Client: The target is a DUF3168 domain-containing protein from Hyphomicrobiales.
Target sequence: MSAPSHELVGLATARLRTYAPLTALIGANRVFLRVPDEERPPYVAMGEAVTRRSDVTCRRSTTVDLTVHAYSISSNSLQDVRAIADAVATALHDYPLALPTKRLVTLEHHGERVFYDVDGITGHAVVDFAAIIETP
Starting nanobody: EVQLVESGGGLVQAGESLRLSCAASGSISDLYLAGWYRQPPGKQREGVAAISDDGSTDYAESVKGRFAISKANAKNTVYLQMNSLRPEDTAVYYCKVFTASGDYWGQGTQVTVSS
Structures and effects on binding alike are computed here, the latter as an interface score; none is measured.

Client: Counting residues straight along each chain, the first candidate carries two CDR2 substitutions, S52T and Y59S. How does it compare with the starting design?

Consultant: It ranks better and becomes the current lead. In the starting design, S52 only grazes target residues S2 and H6, whereas T52 rests firmly against both. Position 59 has a slight contact with target T101 before and after. The extra methyl group of threonine probably helps fill the space by H6, but the two changes come together, so neither can claim the gain.

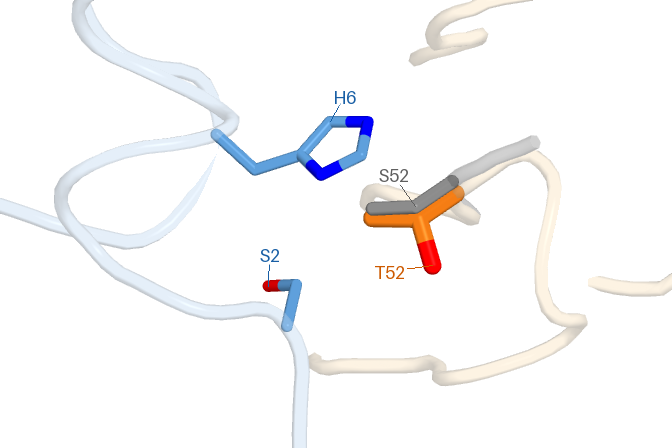
Close-up of S52T, with the old side chain in gray, the new one in orange and target residues S2 and H6 in blue. In every panel, a dashed line is a polar contact in that particular model; the description keeps to bonds found in a majority of the models.

Client: Next is A50N, also in CDR2. What does a polar side chain do there?

Consultant: It scores far below the current lead, which stays as it is. A50 sits against target P100. N50 gives up that contact for hydrogen bonds to target S2, E7 and T101. Nearby, binder Y37 loses its contact with target A98, while binder A100 gains one with target R34. More hydrogen bonds don't mean a better prediction here; a likely reason is that a small, nonpolar side chain suits the proline better than a polar one.

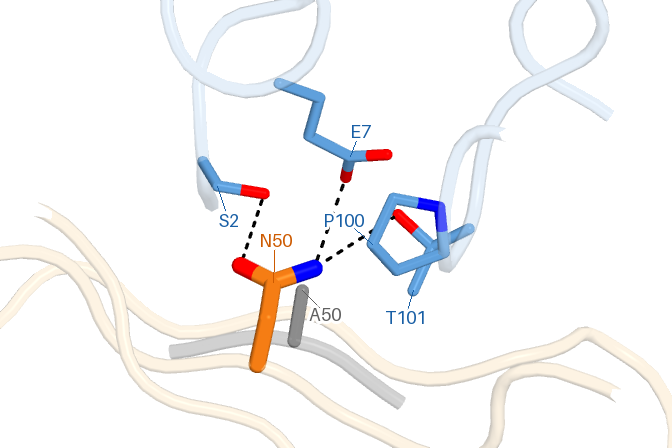
Close-up of A50N, with target residues S2, E7, P100 and T101.

Client: What about D53Y with S59G, both in CDR2?

Consultant: This candidate ranks worse, so the current lead is kept. D53 hydrogen-bonds to target H6. Y53 lies against target P100 instead, and G59 has no lasting contact with the target. The whole binder also settles in a different pose. Losing the polar partner of H6 may contribute, but the shift and the second substitution prevent a clean assignment.

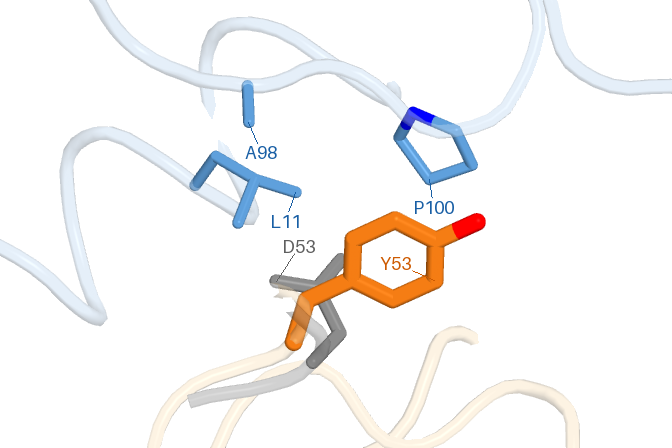
Close-up of D53Y, with the earlier binder laid onto the new pose and target residues L11, A98 and P100.

Client: D58G and S59Y change two neighbours in CDR2. D58 is charged, so what follows from removing it?

Consultant: Overall, the candidate ranks level with the current lead and isn't carried forward. D58 forms a salt bridge with target K102 and touches M1 and T101. G58 keeps only faint contact with S2 and T101. The backbone hydrogen bond from binder T57 to target M1 disappears, as does the contact between binder E61 and target P136. Y59 still meets T101 only lightly. The contacts listed don't explain why so many losses cost so little.

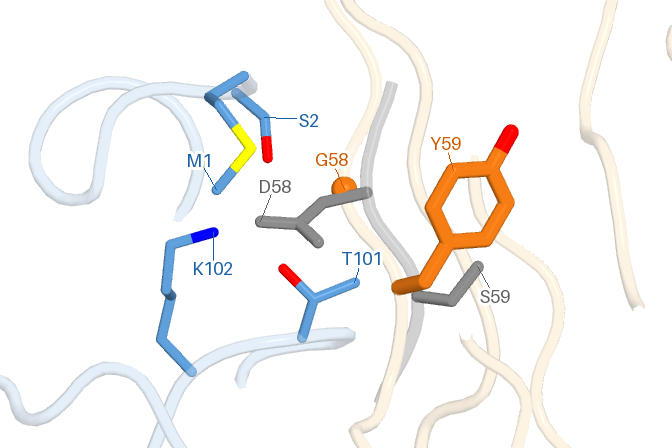
Close-up of D58G and S59Y, with target residues M1, S2, T101 and K102.

Client: Now D53S, again with S59Y. Does a small polar residue serve at 53?

Consultant: The pair scores far below the current lead, which remains in place. S53 loses the hydrogen bond to target H6 and merely brushes L11, while Y59 finds no stable partner. The binder's pose changes too. Serine is shorter than aspartate and uncharged, which may leave H6 unsatisfied. S59Y ranked level alongside D58G, so suspicion leans towards D53S, without proof.

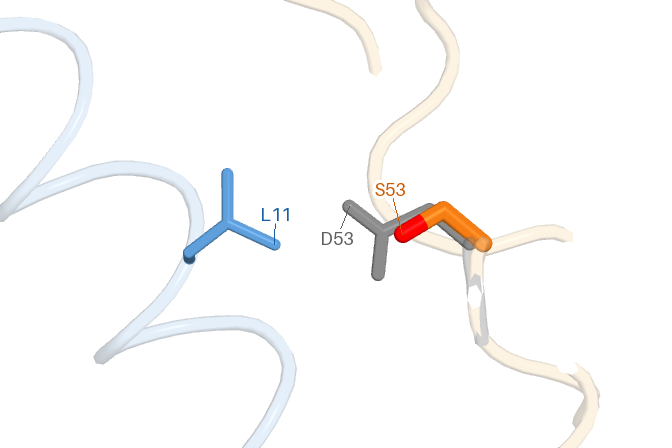
Close-up of D53S, with the earlier binder laid onto the new pose and target residue L11.

Client: Moving to CDR3, how does S101Y do by itself?

Consultant: It's on a par with the current lead, which doesn't change. S101 has a marginal contact with target R17; Y101 reaches F32 and P36 instead. The larger aromatic ring finds more surface, yet the prediction gains nothing from it. Perhaps this edge of the interface simply matters little.

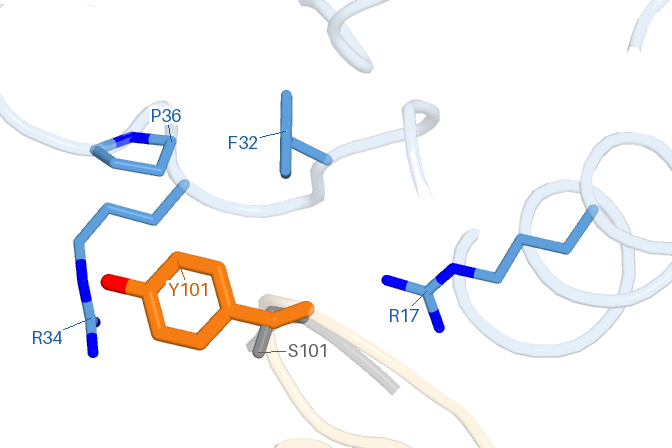
Close-up of S101Y, with target residues R17, F32, R34 and P36.

Client: The next candidate joins Y32N in CDR1 to G102Y in CDR3. How does that pair fare?

Consultant: Far worse than the current lead, so it goes no further. Y32 spreads across target H6, V9, G10 and L33; N32 keeps only L33. At 102, both glycine and tyrosine have just a light contact with target R17. The likelier cause is the loss of a broad aromatic surface at 32, though G102Y isn't tested separately.

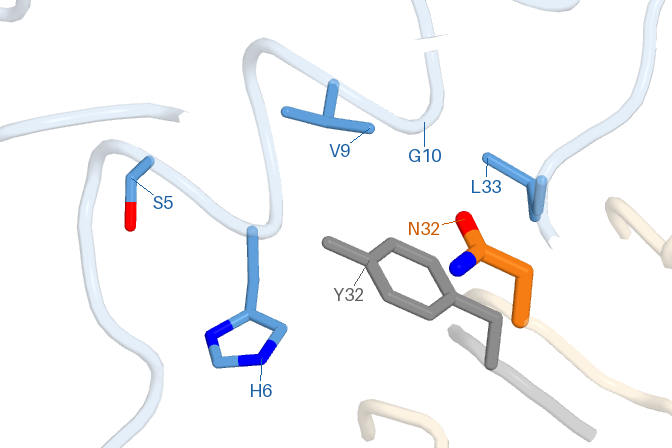
Close-up of Y32N, with target residues S5, H6, V9, G10 and L33.

Client: A50W and D58T come together in CDR2. Can a large ring work at 50?

Consultant: The prediction says no for this pair: it ranks far worse, and the current lead stands. The model can't place this binder reliably, so there are no new contacts to interpret. What is at risk is A50's contact with target P100 and D58's salt bridge with K102. Tryptophan may be too bulky for the space alanine occupies, but D58T could also be responsible.

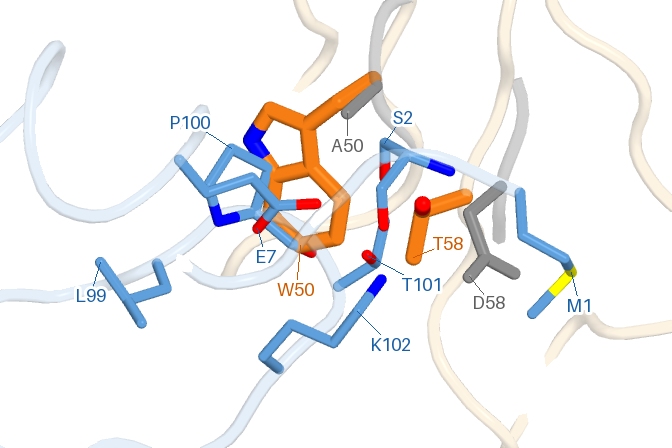
Close-up of A50W and D58T, with the variant laid onto the earlier design's pose and target residues M1, S2, E7, L99, P100, T101 and K102.

Client: S59R puts a long, positive side chain into CDR2. What changes?

Consultant: Practically nothing: it scores about the same as the current lead and isn't adopted. S59 and R59 both have only a slight contact with target T101. With no firm partner before or after, position 59 seems to be peripheral.

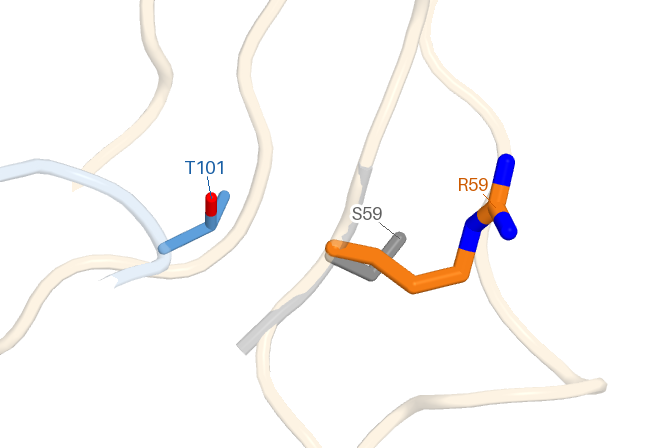
Close-up of S59R, with target residue T101.

Client: L33N swaps a greasy CDR1 residue for a polar one. With what result?

Consultant: A large drop: it ranks far worse, and the current lead is retained. L33 rests against target E7, but with N33 the model finds no trustworthy placement for the binder. This is a single substitution, so the fall belongs to it. Asparagine's polarity probably suits this site poorly, although the missing pose hides the details.

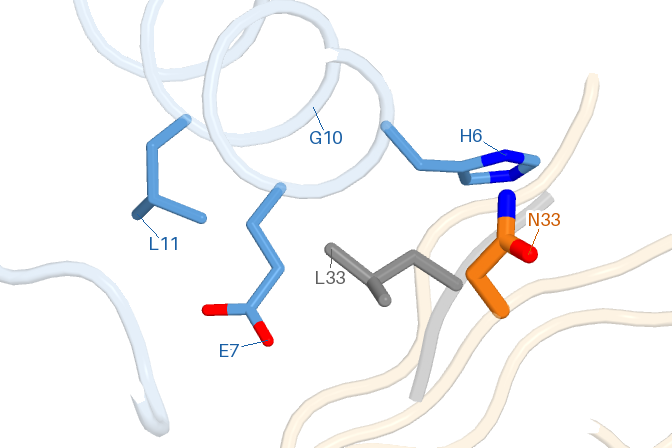
Close-up of L33N, with the variant laid onto the earlier design's pose and target residues H6, E7, G10 and L11.

Client: T57A in CDR2 is paired with G102N in CDR3. Where does that land?

Consultant: Above the current lead, so it takes over that role. A57 keeps the backbone hydrogen bond to target M1 that T57 had, so the threonine side chain isn't needed for it. At 102, glycine's light touch on target R17 becomes a backbone hydrogen bond with N102. That added bond may help, but the pair can't be separated.

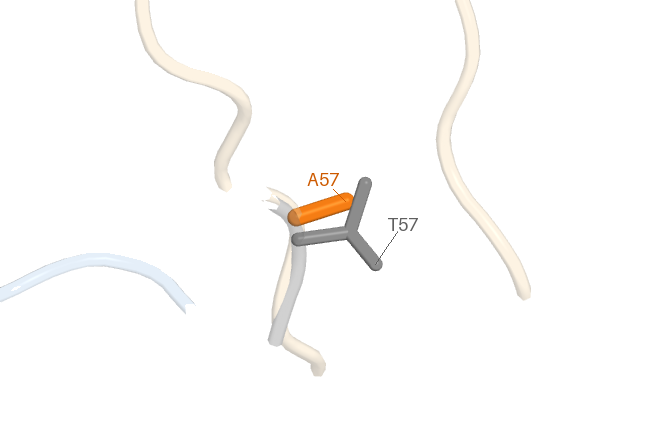
Close-up of T57A, where no target residue is close enough to be drawn.

Client: With that as the current lead, what do F98M and D103G do in CDR3?

Consultant: Together they rank worse, and the current lead holds. F98 touches target G10, L11 and A14; M98 keeps the first two. D103 contacts A14 and forms a salt bridge with target R17, while G103 barely meets R17. Losing the negative charge opposite an arginine is a plausible cause, but F98M may share the blame.

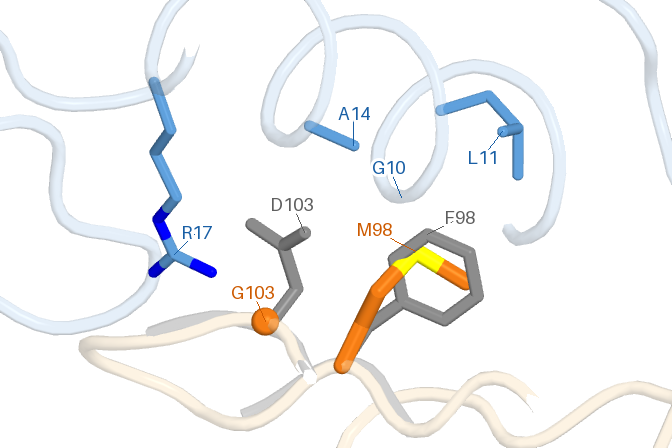
Close-up of F98M and D103G, with target residues G10, L11, A14 and R17.

Client: D53S returns, this time with D58P. Does the different partner alter the picture?

Consultant: No, this candidate also scores far below the current lead and is dropped. S53 swaps the hydrogen bond to target H6 for glancing contacts with L11 and A98. P58 loses the salt bridge with K102 and lies against T18 in a shifted pose. Removing two acids probably weakens the polar pairing, but their shares can't be told apart.

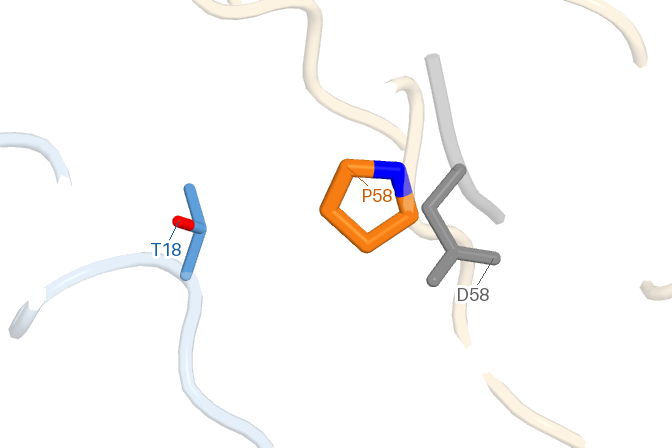
Close-up of D58P, with the earlier binder laid onto the new pose and target residue T18.

Client: What about S56N in CDR2 with S101G in CDR3?

Consultant: The two rank about equal to the current lead, so nothing is carried forward. N56 makes firmer contact with target M1 than S56 does. G101 gives up S101's contact with target F32 but keeps the backbone hydrogen bond to R17. Binder L33 also loses contact with H6. Gains and losses may offset each other.

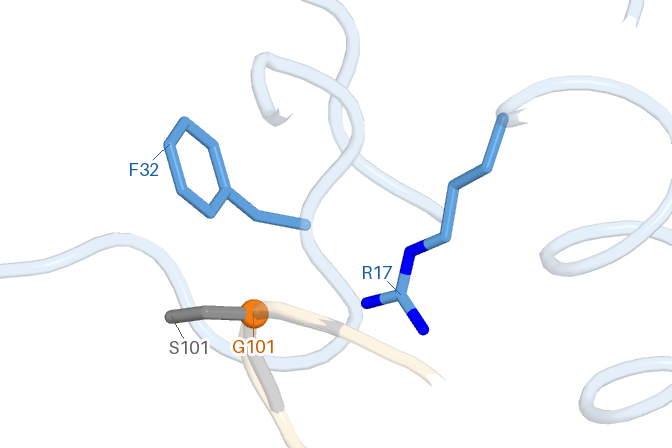
Close-up of S101G, with target residues R17 and F32.

Client: Y32T in CDR1 is now combined with A100Q in CDR3. Is threonine enough at 32?

Consultant: Not in this pair, which ranks far worse and leaves the current lead in place. Y32 covers target H6, V9, G10 and L33 and has a backbone hydrogen bond to H6; T32 retains only L33. Q100 keeps the backbone bonds to R17 and L33, and its side chain adds one to the backbone of R34. Binder L33 and D53 both lose H6. As with Y32N, missing aromatic surface is the likelier explanation, not an isolated one.

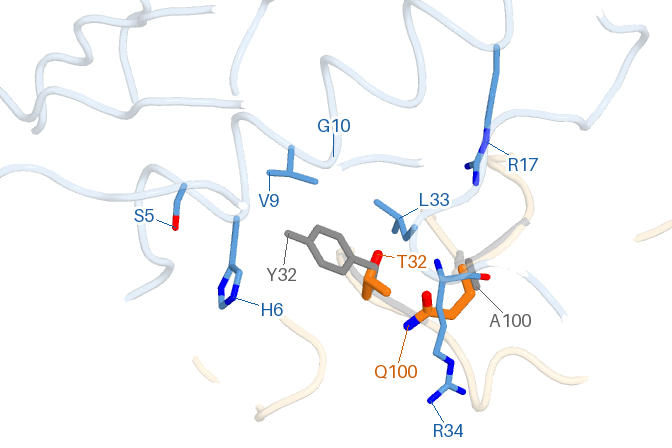
Close-up of Y32T and A100Q, with target residues S5, H6, V9, G10, R17, L33 and R34.

Client: S101Y again, now on the newer lead. Does the changed background matter?

Consultant: Not noticeably: it scores about the same as the current lead, which stays. The backbone hydrogen bond to target R17 and the contact with F32 persist, and Y101 adds P36. Once more, extra aromatic contact brings no predicted advantage, consistent with a tolerant position.

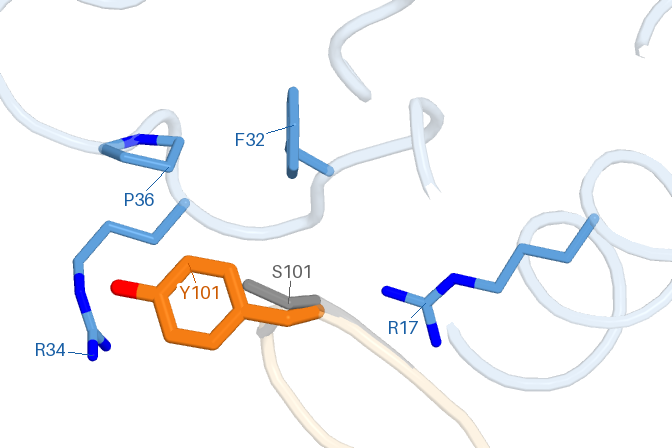
Close-up of S101Y on the newer lead, with target residues R17, F32, R34 and P36.

Client: F98I trims an aromatic CDR3 residue to a smaller, branched one. How does it rank?

Consultant: It ranks better and becomes the current lead. F98 touches target G10, L11 and A14, while I98 keeps only G10. Binder L33 loses H6, but binder D30 gains a salt bridge with target R34. That new charge pairing may help; the contacts at 98 alone don't explain the improvement.

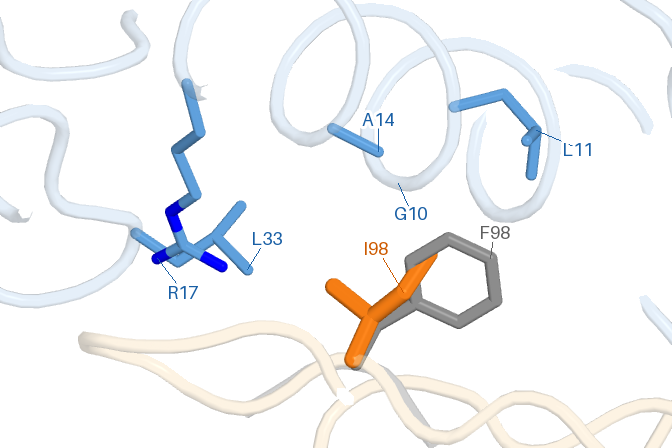
Close-up of F98I, with target residues G10, L11, A14, R17 and L33.

Client: Which design is best overall, and how far has it come?

Consultant: The F98I design is, with S52T, T57A, Y59S and G102N also on board. It ranks far better than the starting design, and its modelled interface is confident.
Final nanobody: EVQLVESGGGLVQAGESLRLSCAASGSISDLYLAGWYRQPPGKQREGVAAITDDGSADSAESVKGRFAISKANAKNTVYLQMNSLRPEDTAVYYCKVITASNDYWGQGTQVTVSS

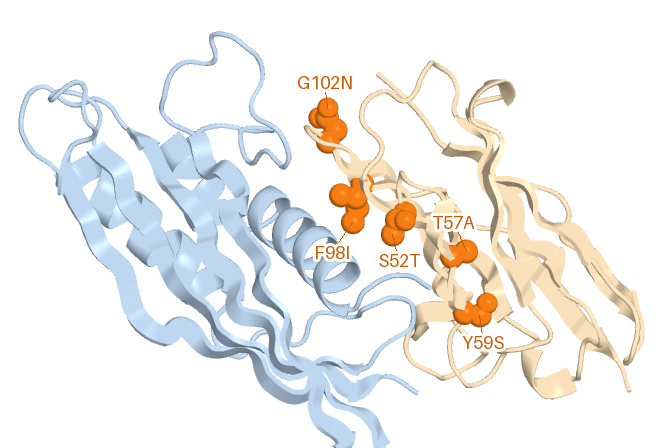
The whole final complex, with the target in pale blue, the binder in pale orange and the side chains that differ from the start as orange spheres.

Client: What, then, does this target want from a binder?

Consultant: The predictions favor an aromatic residue at 32, lying across target H6, V9, G10 and L33; both polar replacements fall far behind, though each has a partner. They favor leucine over asparagine at 33, and a small, nonpolar residue at 50 beside P100. A50N fails alone, while the case against tryptophan is less certain.

Charge matters too. Keep aspartate at 53 for H6: every candidate without it ranks lower, always with a second change. Aspartate at 103 suits R17, though its loss is tested only alongside F98M. Aspartate at 58 pairs with K102, but the level result for D58G with S59Y leaves its importance open.

At 98, isoleucine is preferred to phenylalanine, so more contact isn't automatically better. Threonine at 52, alanine at 57 and asparagine at 102 are reasonable choices, each supported only as part of a pair. Positions 59 and 101 look tolerant, so they offer room for other needs. Above all, avoid polar replacements at 33 and 50, and don't trade away the tyrosine at 32 or the acid at 53 merely to gain contacts elsewhere.